# Reading an antibody interface with Psb28

The starting design is an antibody Fv, with heavy (HC) and light (LC) variable domains, set against the photosystem II assembly factor Psb28.

Target sequence: MGAMAEIQFIRGINEEVVPDVRLTRARDGSSGQAMFYFDNPKIVQEGNLEVTGMYMVDEEGEIVTRDVNAKFINGQPVAIEATYTMRSPQEWDRFIRFMDRYAASHGLGFQKSENS

Starting design: VH: DVQLQESGPSLVKPSQTLSLTCSVTGDSSTSNLWSWIRKFPGNRLEYMGFVYNNGITNYNPSLKSRISITRDTSKNQYYLDLNSVTTEDTATYYCANQYFDYWGQGTLVTVSA VL: DIVLTQSPATLSVTPGNSVSLSCRASQSVYSSLHWYQQKSHESPRLLIKYASQSVSGIPSRFSGSGSGTDFTLSINSVETEDFGMYFCQQRDFLSATFGGGTKLEIK

Folding the sequences together gives this model.
Amino acid sequence: MGAMAEIQFIRGINEEVVPDVRLTRARDGSSGQAMFYFDNPKIVQEGNLEVTGMYMVDEEGEIVTRDVNAKFINGQPVAIEATYTMRSPQEWDRFIRFMDRYAASHGLGFQKSENS
Amino acid sequence: DVQLQESGPSLVKPSQTLSLTCSVTGDSSTSNLWSWIRKFPGNRLEYMGFVYNNGITNYNPSLKSRISITRDTSKNQYYLDLNSVTTEDTATYYCANQYFDYWGQGTLVTVSA
Amino acid sequence: DIVLTQSPATLSVTPGNSVSLSCRASQSVYSSLHWYQQKSHESPRLLIKYASQSVSGIPSRFSGSGSGTDFTLSINSVETEDFGMYFCQQRDFLSATFGGGTKLEIK
Repeated sequence: MGAMAEIQFIRGINEEVVPDVRLTRARDGSSGQAMFYFDNPKIVQEGNLEVTGMYMVDEEGEIVTRDVNAKFINGQPVAIEATYTMRSPQEWDRFIRFMDRYAASHGLGFQKSENS
Repeated sequence: DVQLQESGPSLVKPSQTLSLTCSVTGDSSTSNLWSWIRKFPGNRLEYMGFVYNNGITNYNPSLKSRISITRDTSKNQYYLDLNSVTTEDTATYYCANQYFDYWGQGTLVTVSA
Repeated sequence: DIVLTQSPATLSVTPGNSVSLSCRASQSVYSSLHWYQQKSHESPRLLIKYASQSVSGIPSRFSGSGSGTDFTLSINSVETEDFGMYFCQQRDFLSATFGGGTKLEIK
């Protein structure tokens, strides 16, 4: 039995809203970027906006990005966007293993690849 | 453990729609994505596409104009429709879970007049 | 749009000898490459995941190596039950593509 893969905005608290994910990469495989969009995530619904990062947690440990931004309509937070940049094949492979586990556990809202 | 089984007609006429069902039994809670794959005469495998339990799909571009994959999660059934078939669509059709570590036994579909 | 080219198409081997099967990708797939065995009248069986990671229940004589575009499945001391088709697959949460396969047969 493998460990559950989870996304957290506060360590130890799983985000239950499943994001849309867009993945881009250089053709030579040297770099990549994943953009996450969480529509009305639980952390926003609970009114906690002191988010300092996004933690991708699975059996291999933790991947962290601090590129996390709330989106507002009429002064109310309605979404979170997060970006994770991969600068090596090792970071890419680690991220893909996390995403494979996460999608297996939760599904995904929408995903795109822009490497072709 | 999870078990997958394909079912549907073994013979389809050209220009008709090929419709197959993947029935999933056992512990399916560890998978949210179900794939269709086919094996042609000559042993070549072709990935056809997948469906998430939430209904989102991804299709092999070569099939995108003719393929539809749907699901009924309350029945643990996942459906393949392939429109406008020709004899080139004769193959053994498989369903599999997202890691491809569980496959159905396969069902041979022959397209002929 | 990733093409996986397996070589050779057919490999004849005497049981007890070791073999290597090749898979080449048209563009980098990093380590998101997996290996399957399909014997006659059976469904495919996962042998190696993420290029080189072991799979529970698979004999240790199977191993994988490589990253990027060039990958190898090695079978040390081939046994009679190992004959059949071998496929590589690029797979991640976005897509999947299979190679054309290598037939392993008795010499």

Numbering runs sequentially along each chain rather than following an antibody scheme. Binder residues carry HC or LC; residues without a chain label are the target's.

The Fv sits along a target helix. LC Y30, LC S31 and LC Y50 meet its early turns, from P89 to D100, while HC N32, HC Q98 and HC Y99 cover D100 to S105. HC Y52 and HC I56 rest on the following loop, and LC F93 and LC L94 reach the neighboring strands.

All structures and binding effects here are predicted by computer, not measured in a laboratory. Each round is compared with the parent, the best design so far, and replacements carry forward only where stated.

## Round 1

What do HC T30→S and LC L94→Y do? HC T30 grazes A104, while LC L94 packs against L23, Q111 and S113.

Result: The modelled interface deteriorates sharply. No reliable pose emerges, so the new contacts are unknown. Tyrosine may be too bulky beside the target's strands.

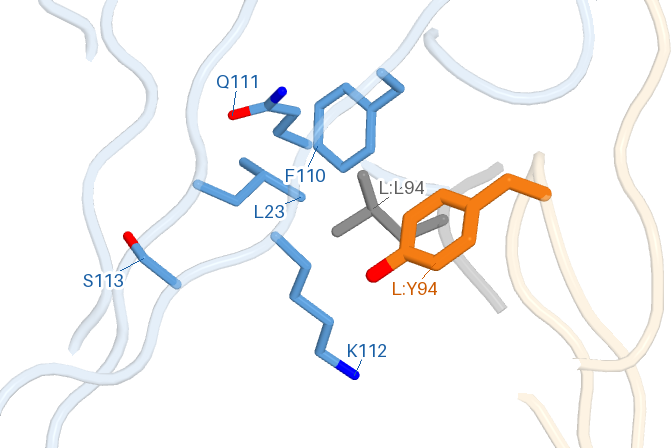
LC L94→Y near target L23, Q111 and S113, with the old side chain gray, the new one orange and target residues blue. Only one of the repeated predictions is pictured each time, with dashes for its possible hydrogen bonds; the discussion ignores those that don't recur across predictions.

## Round 2

How does the design respond to HC Y52→N and LC Y50→F? HC Y52 lies against G107 and L108. LC Y50 packs on R97 and hydrogen-bonds to D100.

Result: The pair is predicted to destabilize the complex severely, and the binder's placement is uncertain. Losing either the HC ring or the LC hydroxyl could be responsible.

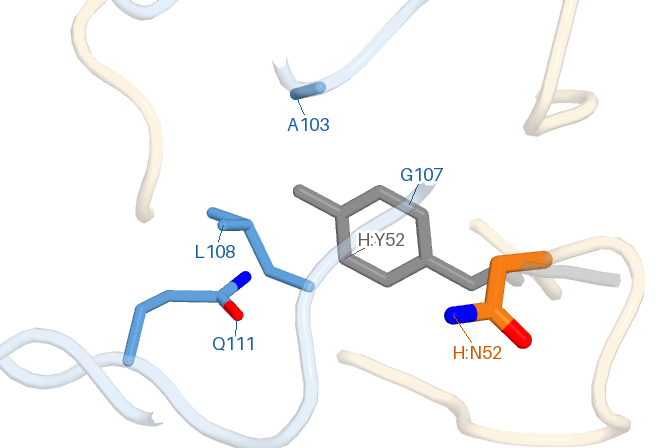
HC Y52→N, overlaid on the parent's pose, near target G107 and L108.

## Round 3

What follows from LC D92→N and LC L94→F? LC D92 skims I96 and D100, and LC L94 contacts L23, Q111 and S113.

Result: Affinity is expected to fall. The binder shifts, placing LC F94 against F110 and K112, while LC N92 only grazes D100. HC N32 and HC Y99 lose hydrogen bonds to the helix backbone, though others form. As in round 1, a ring may fit LC 94 poorly.

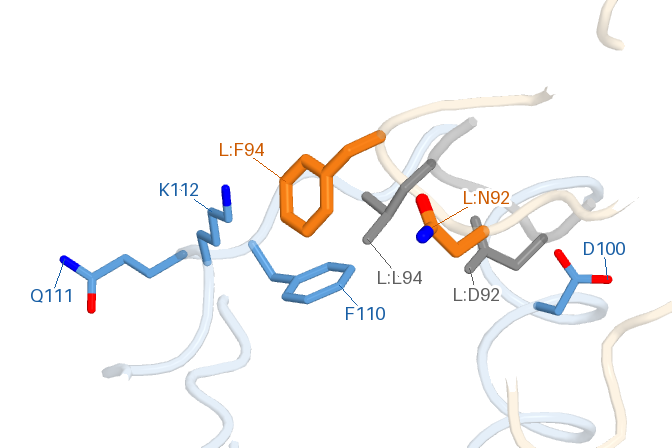
LC L94→F and LC D92→N near target D100, F110 and K112, with the old binder overlaid on the new pose.

## Round 4

What happens with HC I56→G and HC Q98→A? HC I56 rests on G109. HC Q98 packs against A104 and hydrogen-bonds to the D100 backbone.

Result: The modelled interface improves greatly, and this design becomes the parent. HC A98 still touches A104, while HC G56 has no steady contact. HC N32 now packs on S105 and H106, and HC Y52 hydrogen-bonds to Q111. Smaller side chains may let the HC settle better, outweighing several lost contacts, but neither replacement is tested alone.

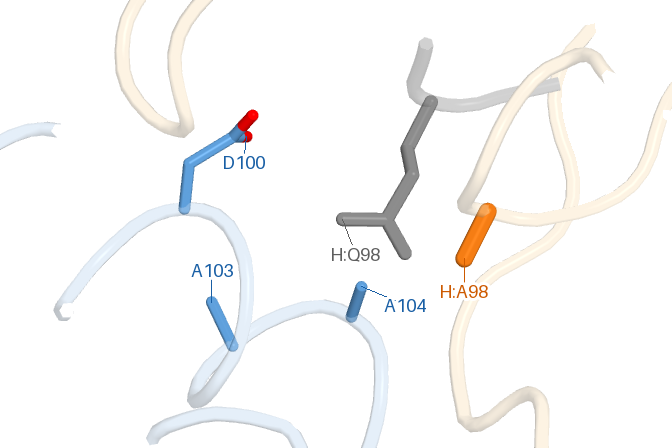
HC Q98→A beside target D100, A103 and A104.

## Round 5

How do HC Y52→D and HC Y99→W fare? HC Y52 packs on G107 and Q111, also hydrogen-bonding to the latter. HC Y99 touches M4 and A104 and bonds to S105.

Result: These replacements are predicted to destabilize the complex. HC D52 bonds to the backbone of L108 and G109, while HC N54 loses its L108 bond. HC W99 packs on A3, R101 and A104. Burying a charge against the loop may cost more than the new bonds repay.

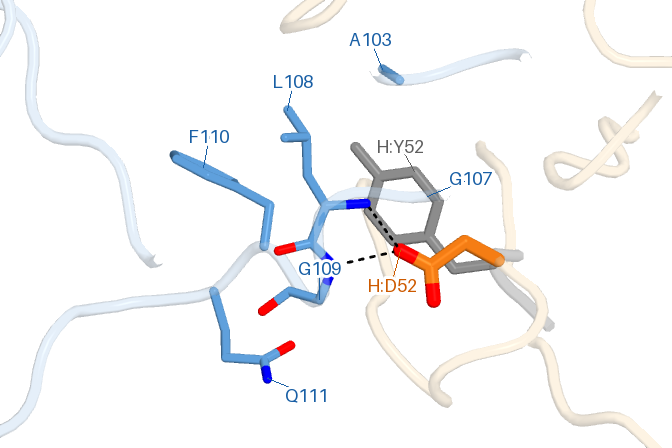
HC Y52→D beside target G107, L108 and G109.

## Round 6

What is the effect of HC S31→V and HC Y52→W? HC S31 brushes A104, and HC Y52 contacts G107 and Q111.

Result: The modelled interface deteriorates. HC V31 remains peripheral, and HC W52 packs on G107 and L108 without the Q111 hydrogen bond. The bond from HC N54 to L108 also disappears, suggesting that the larger ring disturbs the local fit.

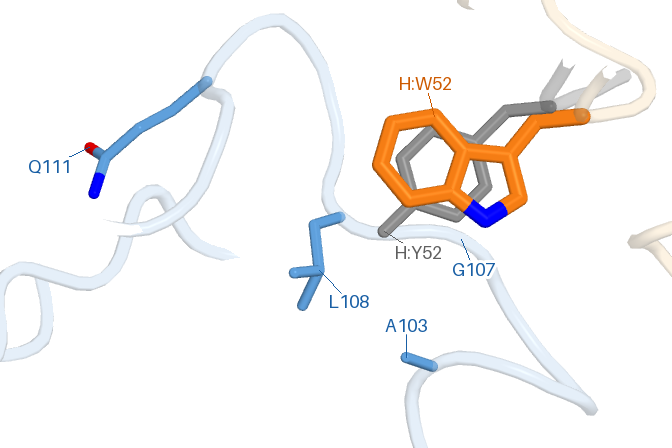
HC Y52→W beside target G107, L108 and Q111.

## Round 7

What comes of HC Y99→D and LC Q53→A? HC Y99 contacts M4, A104 and S105, while LC Q53 hydrogen-bonds to E60 and R101.

Result: A large loss of affinity is expected, with no dependable pose. Aspartate probably suits the nonpolar M4 and A104 poorly, and alanine cannot make the glutamine's side-chain bonds.

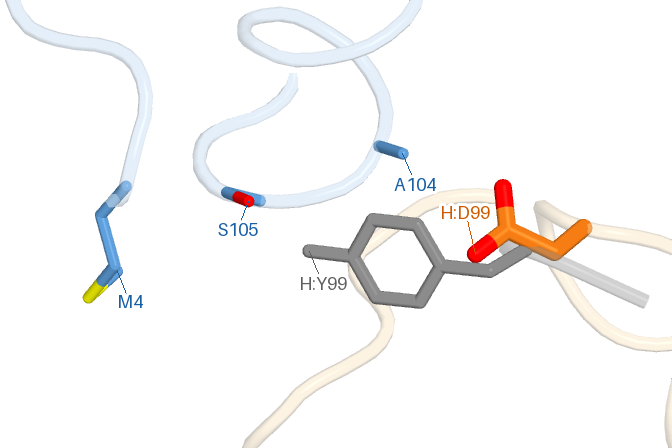
HC Y99→D near target M4, A104 and S105.

## Round 8

Where do HC T30→P and HC N54→D lead? HC T30 lightly touches M1, G2, A104 and S105. HC N54 hydrogen-bonds to the L108 backbone.

Result: The modelled interface holds about level, and the parent stays. HC P30 packs against M1, G2 and A3, but HC D54 has no steady contact and HC Y52 loses its Q111 bond. The changes may cancel, or these contacts may matter little.

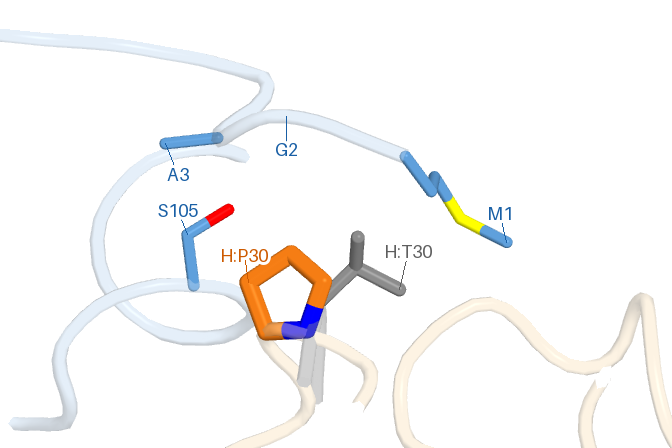
HC T30→P beside target M1, G2 and A3.

## Round 9

What do HC Y99→G and LC S31→Q change? HC Y99 meets M4, A104 and S105, and LC S31 hydrogen-bonds to D93 and R97.

Result: Marked destabilization of the complex is predicted, and no convincing pose is found. Glycine leaves no side chain to cover A104, while glutamine may be too long to reproduce the serine's bonds.

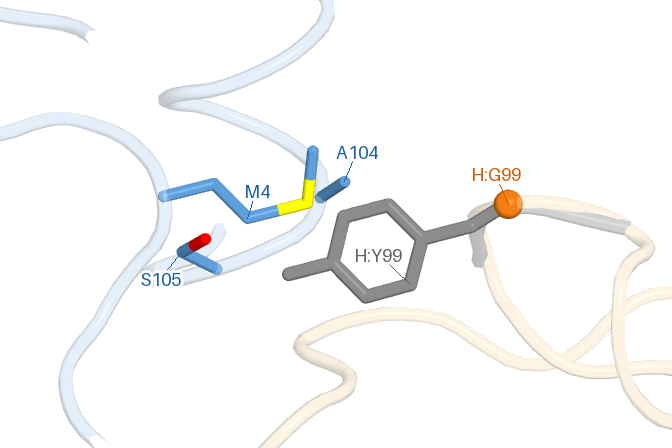
HC Y99→G, overlaid on the parent's pose, near target M4, A104 and S105.

## Round 10

How do HC N32→A and HC L33→R affect the complex? HC N32 packs on S105 and H106 and hydrogen-bonds to the backbone of A104 and S105. HC L33 grazes A103 and A104.

Result: The pair is expected to enhance affinity and is carried forward. HC A32 keeps the packing and the backbone-to-backbone bond with A104, so asparagine's amide seems dispensable. HC R33 only brushes A104. Packing grows at A103, V21 and L23 while other contacts are lost, leaving the gain without a clear explanation.

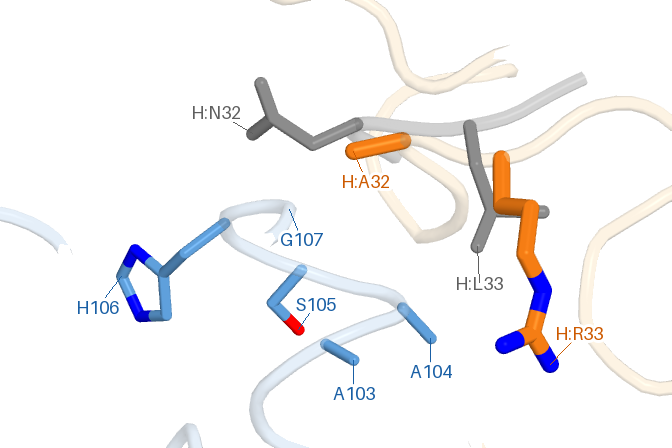
HC N32→A and HC L33→R beside target A104, S105 and H106.

## Round 11

What happens with HC Y52→L and HC Y99→R? HC Y52 now packs on A103, G107 and L108, and HC Y99 on D100, R101 and A104.

Result: The modelled interface deteriorates steeply. HC L52 keeps the loop contacts but not A103, and HC R99 lies close to R101, where like charges probably repel. LC F93 loses its backbone bond to D100, although LC D92 gains a salt bridge with K112.

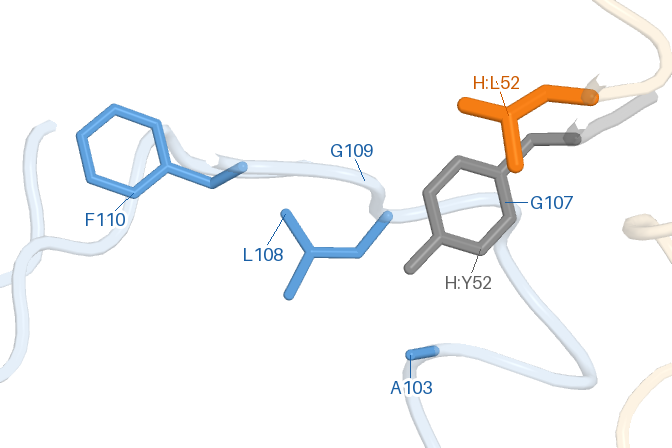
HC Y52→L near target A103, G107 and L108.

## Round 12

How do HC Y52→F and LC Y30→Q play out? HC Y52 covers A103, G107 and L108, while LC Y30 packs against P89 and W92.

Result: Expected affinity drops considerably. HC F52 keeps the same packing partners, but LC Q30 merely skims R25, P89, W92 and D93. Lost aromatic packing at LC 30 is the likelier cause, though the missing HC hydroxyl may contribute.

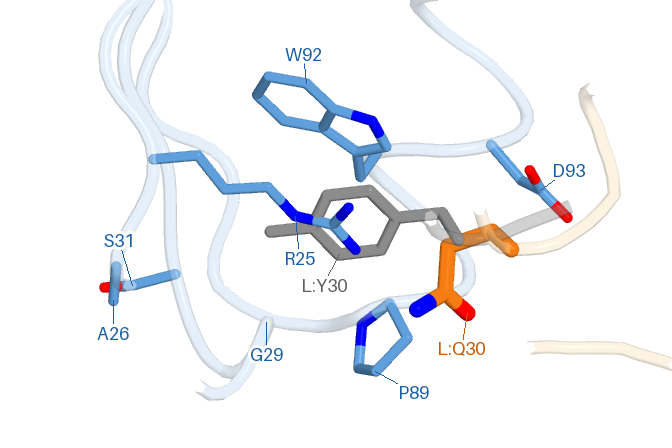
LC Y30→Q near target R25, P89, W92 and D93.

## Round 13

What follows from LC Y50→E and LC F93→Y? LC Y50 contacts R97 and D100. LC F93 nestles among V21, L23, I96, M99 and L108, its backbone bonding to D100.

Result: This combination is predicted to destabilize the complex strongly, leaving the pose in doubt. Glutamate could repel D100, and the added hydroxyl could be stranded among hydrophobic side chains.

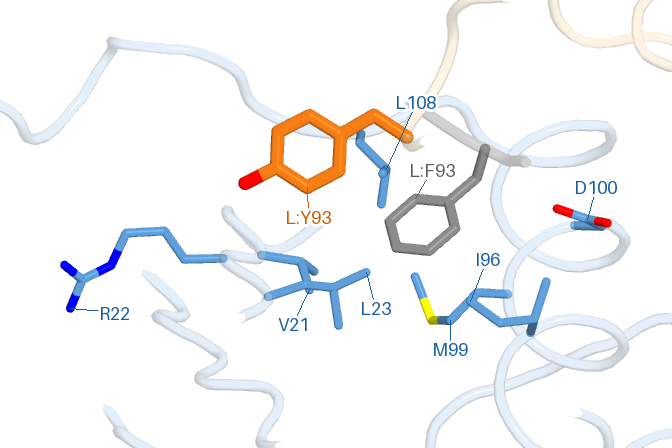
LC F93→Y, overlaid on the parent's pose, near target L23, I96, M99 and L108.

## Round 14

What is the effect of LC Y30→R and LC F93→Q? LC Y30 rests on P89 and W92, and LC F93 occupies the hydrophobic patch around L23 and M99.

Result: Affinity is expected to decline sharply, and no trustworthy pose emerges. Both rings give way to flexible, polar side chains that probably cover these surfaces poorly. Arginine may also repel nearby R25.

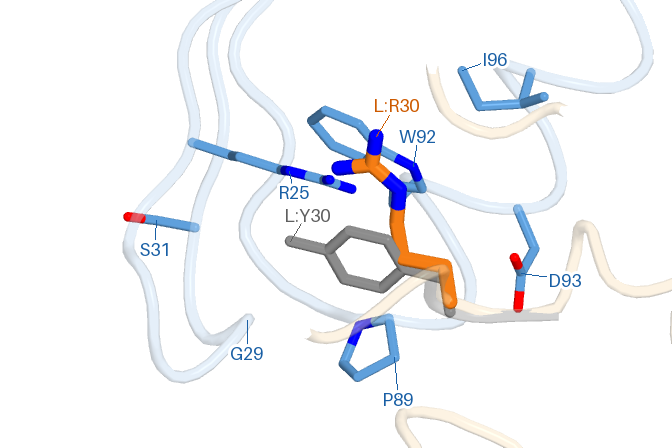
LC Y30→R, overlaid on the parent's pose, near target R25, P89 and W92.

## Round 15

How does the design respond to HC N54→V and LC Q53→D? HC N54 hydrogen-bonds to the L108 backbone. In this parent, LC Q53 only brushes R97.

Result: The modelled interface deteriorates substantially. HC V54 packs on G107 and L108, and LC D53 has no steady contact. The lost hydrogen bond alone is a weak explanation, given round 8. Valine's branching or an acid near E60 may matter, but the contacts do not settle it.

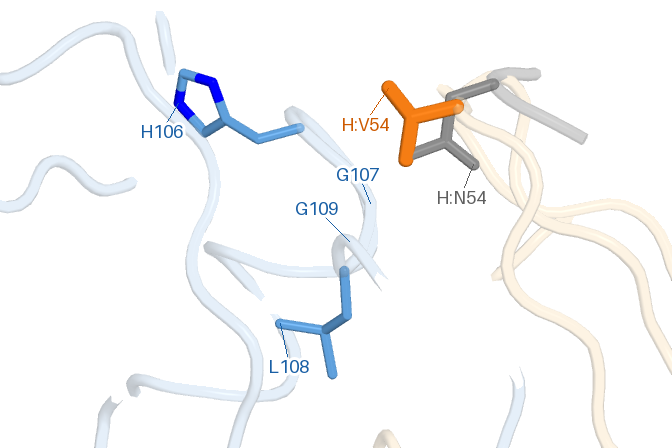
HC N54→V beside target G107 and L108.

## Round 16

What do LC S32→V and LC D92→Y bring? LC S32 grazes D93 and I96, and LC D92 grazes I96 and D100.

Result: The prediction is a less stable complex. LC V32 packs on D100 and LC Y92 on I96 and K112, but the binder shifts, losing contacts with P89, A103 and L108. The added bulk may push it out of register.

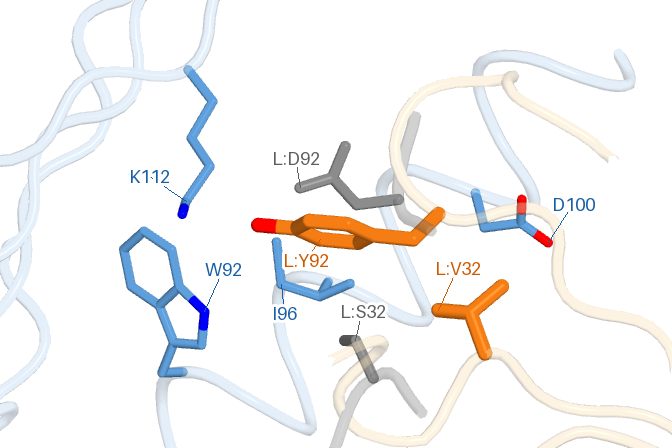
LC D92→Y and LC S32→V near target I96, D100 and K112.

## Round 17

How do HC F50→W and HC Y99→L fare? HC F50 has no steady target contact, while HC Y99 packs on D100, R101 and A104.

Result: The pair is predicted to stabilize the complex and is kept. HC L99 packs on M4 and A104, and HC W50 still makes no steady contact. HC R33 gains a salt bridge with D100 and LC S31 a bond to R97, although LC F93 and LC L94 lose some packing. A compact hydrophobic residue may leave room for the salt bridge, or tryptophan may help indirectly.

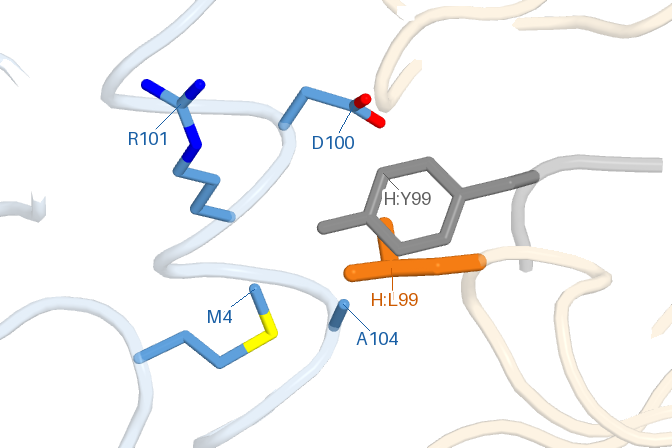
HC Y99→L near target M4, D100, R101 and A104.

## The best design

The round 17 design is the best overall, with a confidently modelled interface and much higher expected affinity than the start. It carries HC N32→A, HC L33→R, HC F50→W, HC I56→G, HC Q98→A and HC Y99→L, with the LC unchanged.

Final design: VH: DVQLQESGPSLVKPSQTLSLTCSVTGDSSTSARWSWIRKFPGNRLEYMGWVYNNGGTNYNPSLKSRISITRDTSKNQYYLDLNSVTTEDTATYYCANALFDYWGQGTLVTVSA VL: DIVLTQSPATLSVTPGNSVSLSCRASQSVYSSLHWYQQKSHESPRLLIKYASQSVSGIPSRFSGSGSGTDFTLSINSVETEDFGMYFCQQRDFLSATFGGGTKLEIK

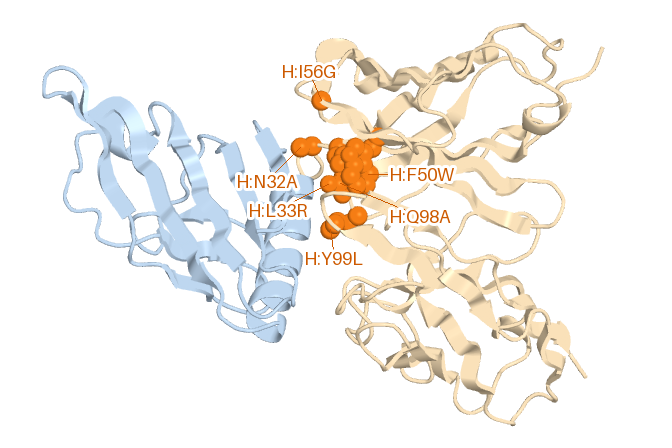
The whole final complex, with the target pale blue, the binder pale orange and side chains that differ from the start as orange spheres.

## What Psb28 wants from a binder

Because replacements come in pairs, preferences at single positions are inferences. Around A104, the predictions favor compact, nonpolar side chains: alanine at HC 32 and HC 98, and leucine at HC 99. They also favor glycine at HC 56 and tyrosine at HC 52 against A103 and G107.

D100 is the polar hub, forming salt bridges with HC R33 and LC R91 and hydrogen bonds with LC Y50 and the LC F93 backbone. LC S31 serves D93 and R97, LC Q53 bonds to E60 and R101, and LC K49 pairs with E59. The hydrophobic surfaces favor rings, with LC Y30 on P89 and W92 and LC F93 against L23, M99 and L108.

The predictions argue against charge or glycine at HC 99, more polar replacements at LC 30 or LC 93, losing tyrosine at HC 52 or LC 50, and rings at LC 92 or LC 94. Overall, they favor a close fit along the helix over added bulk.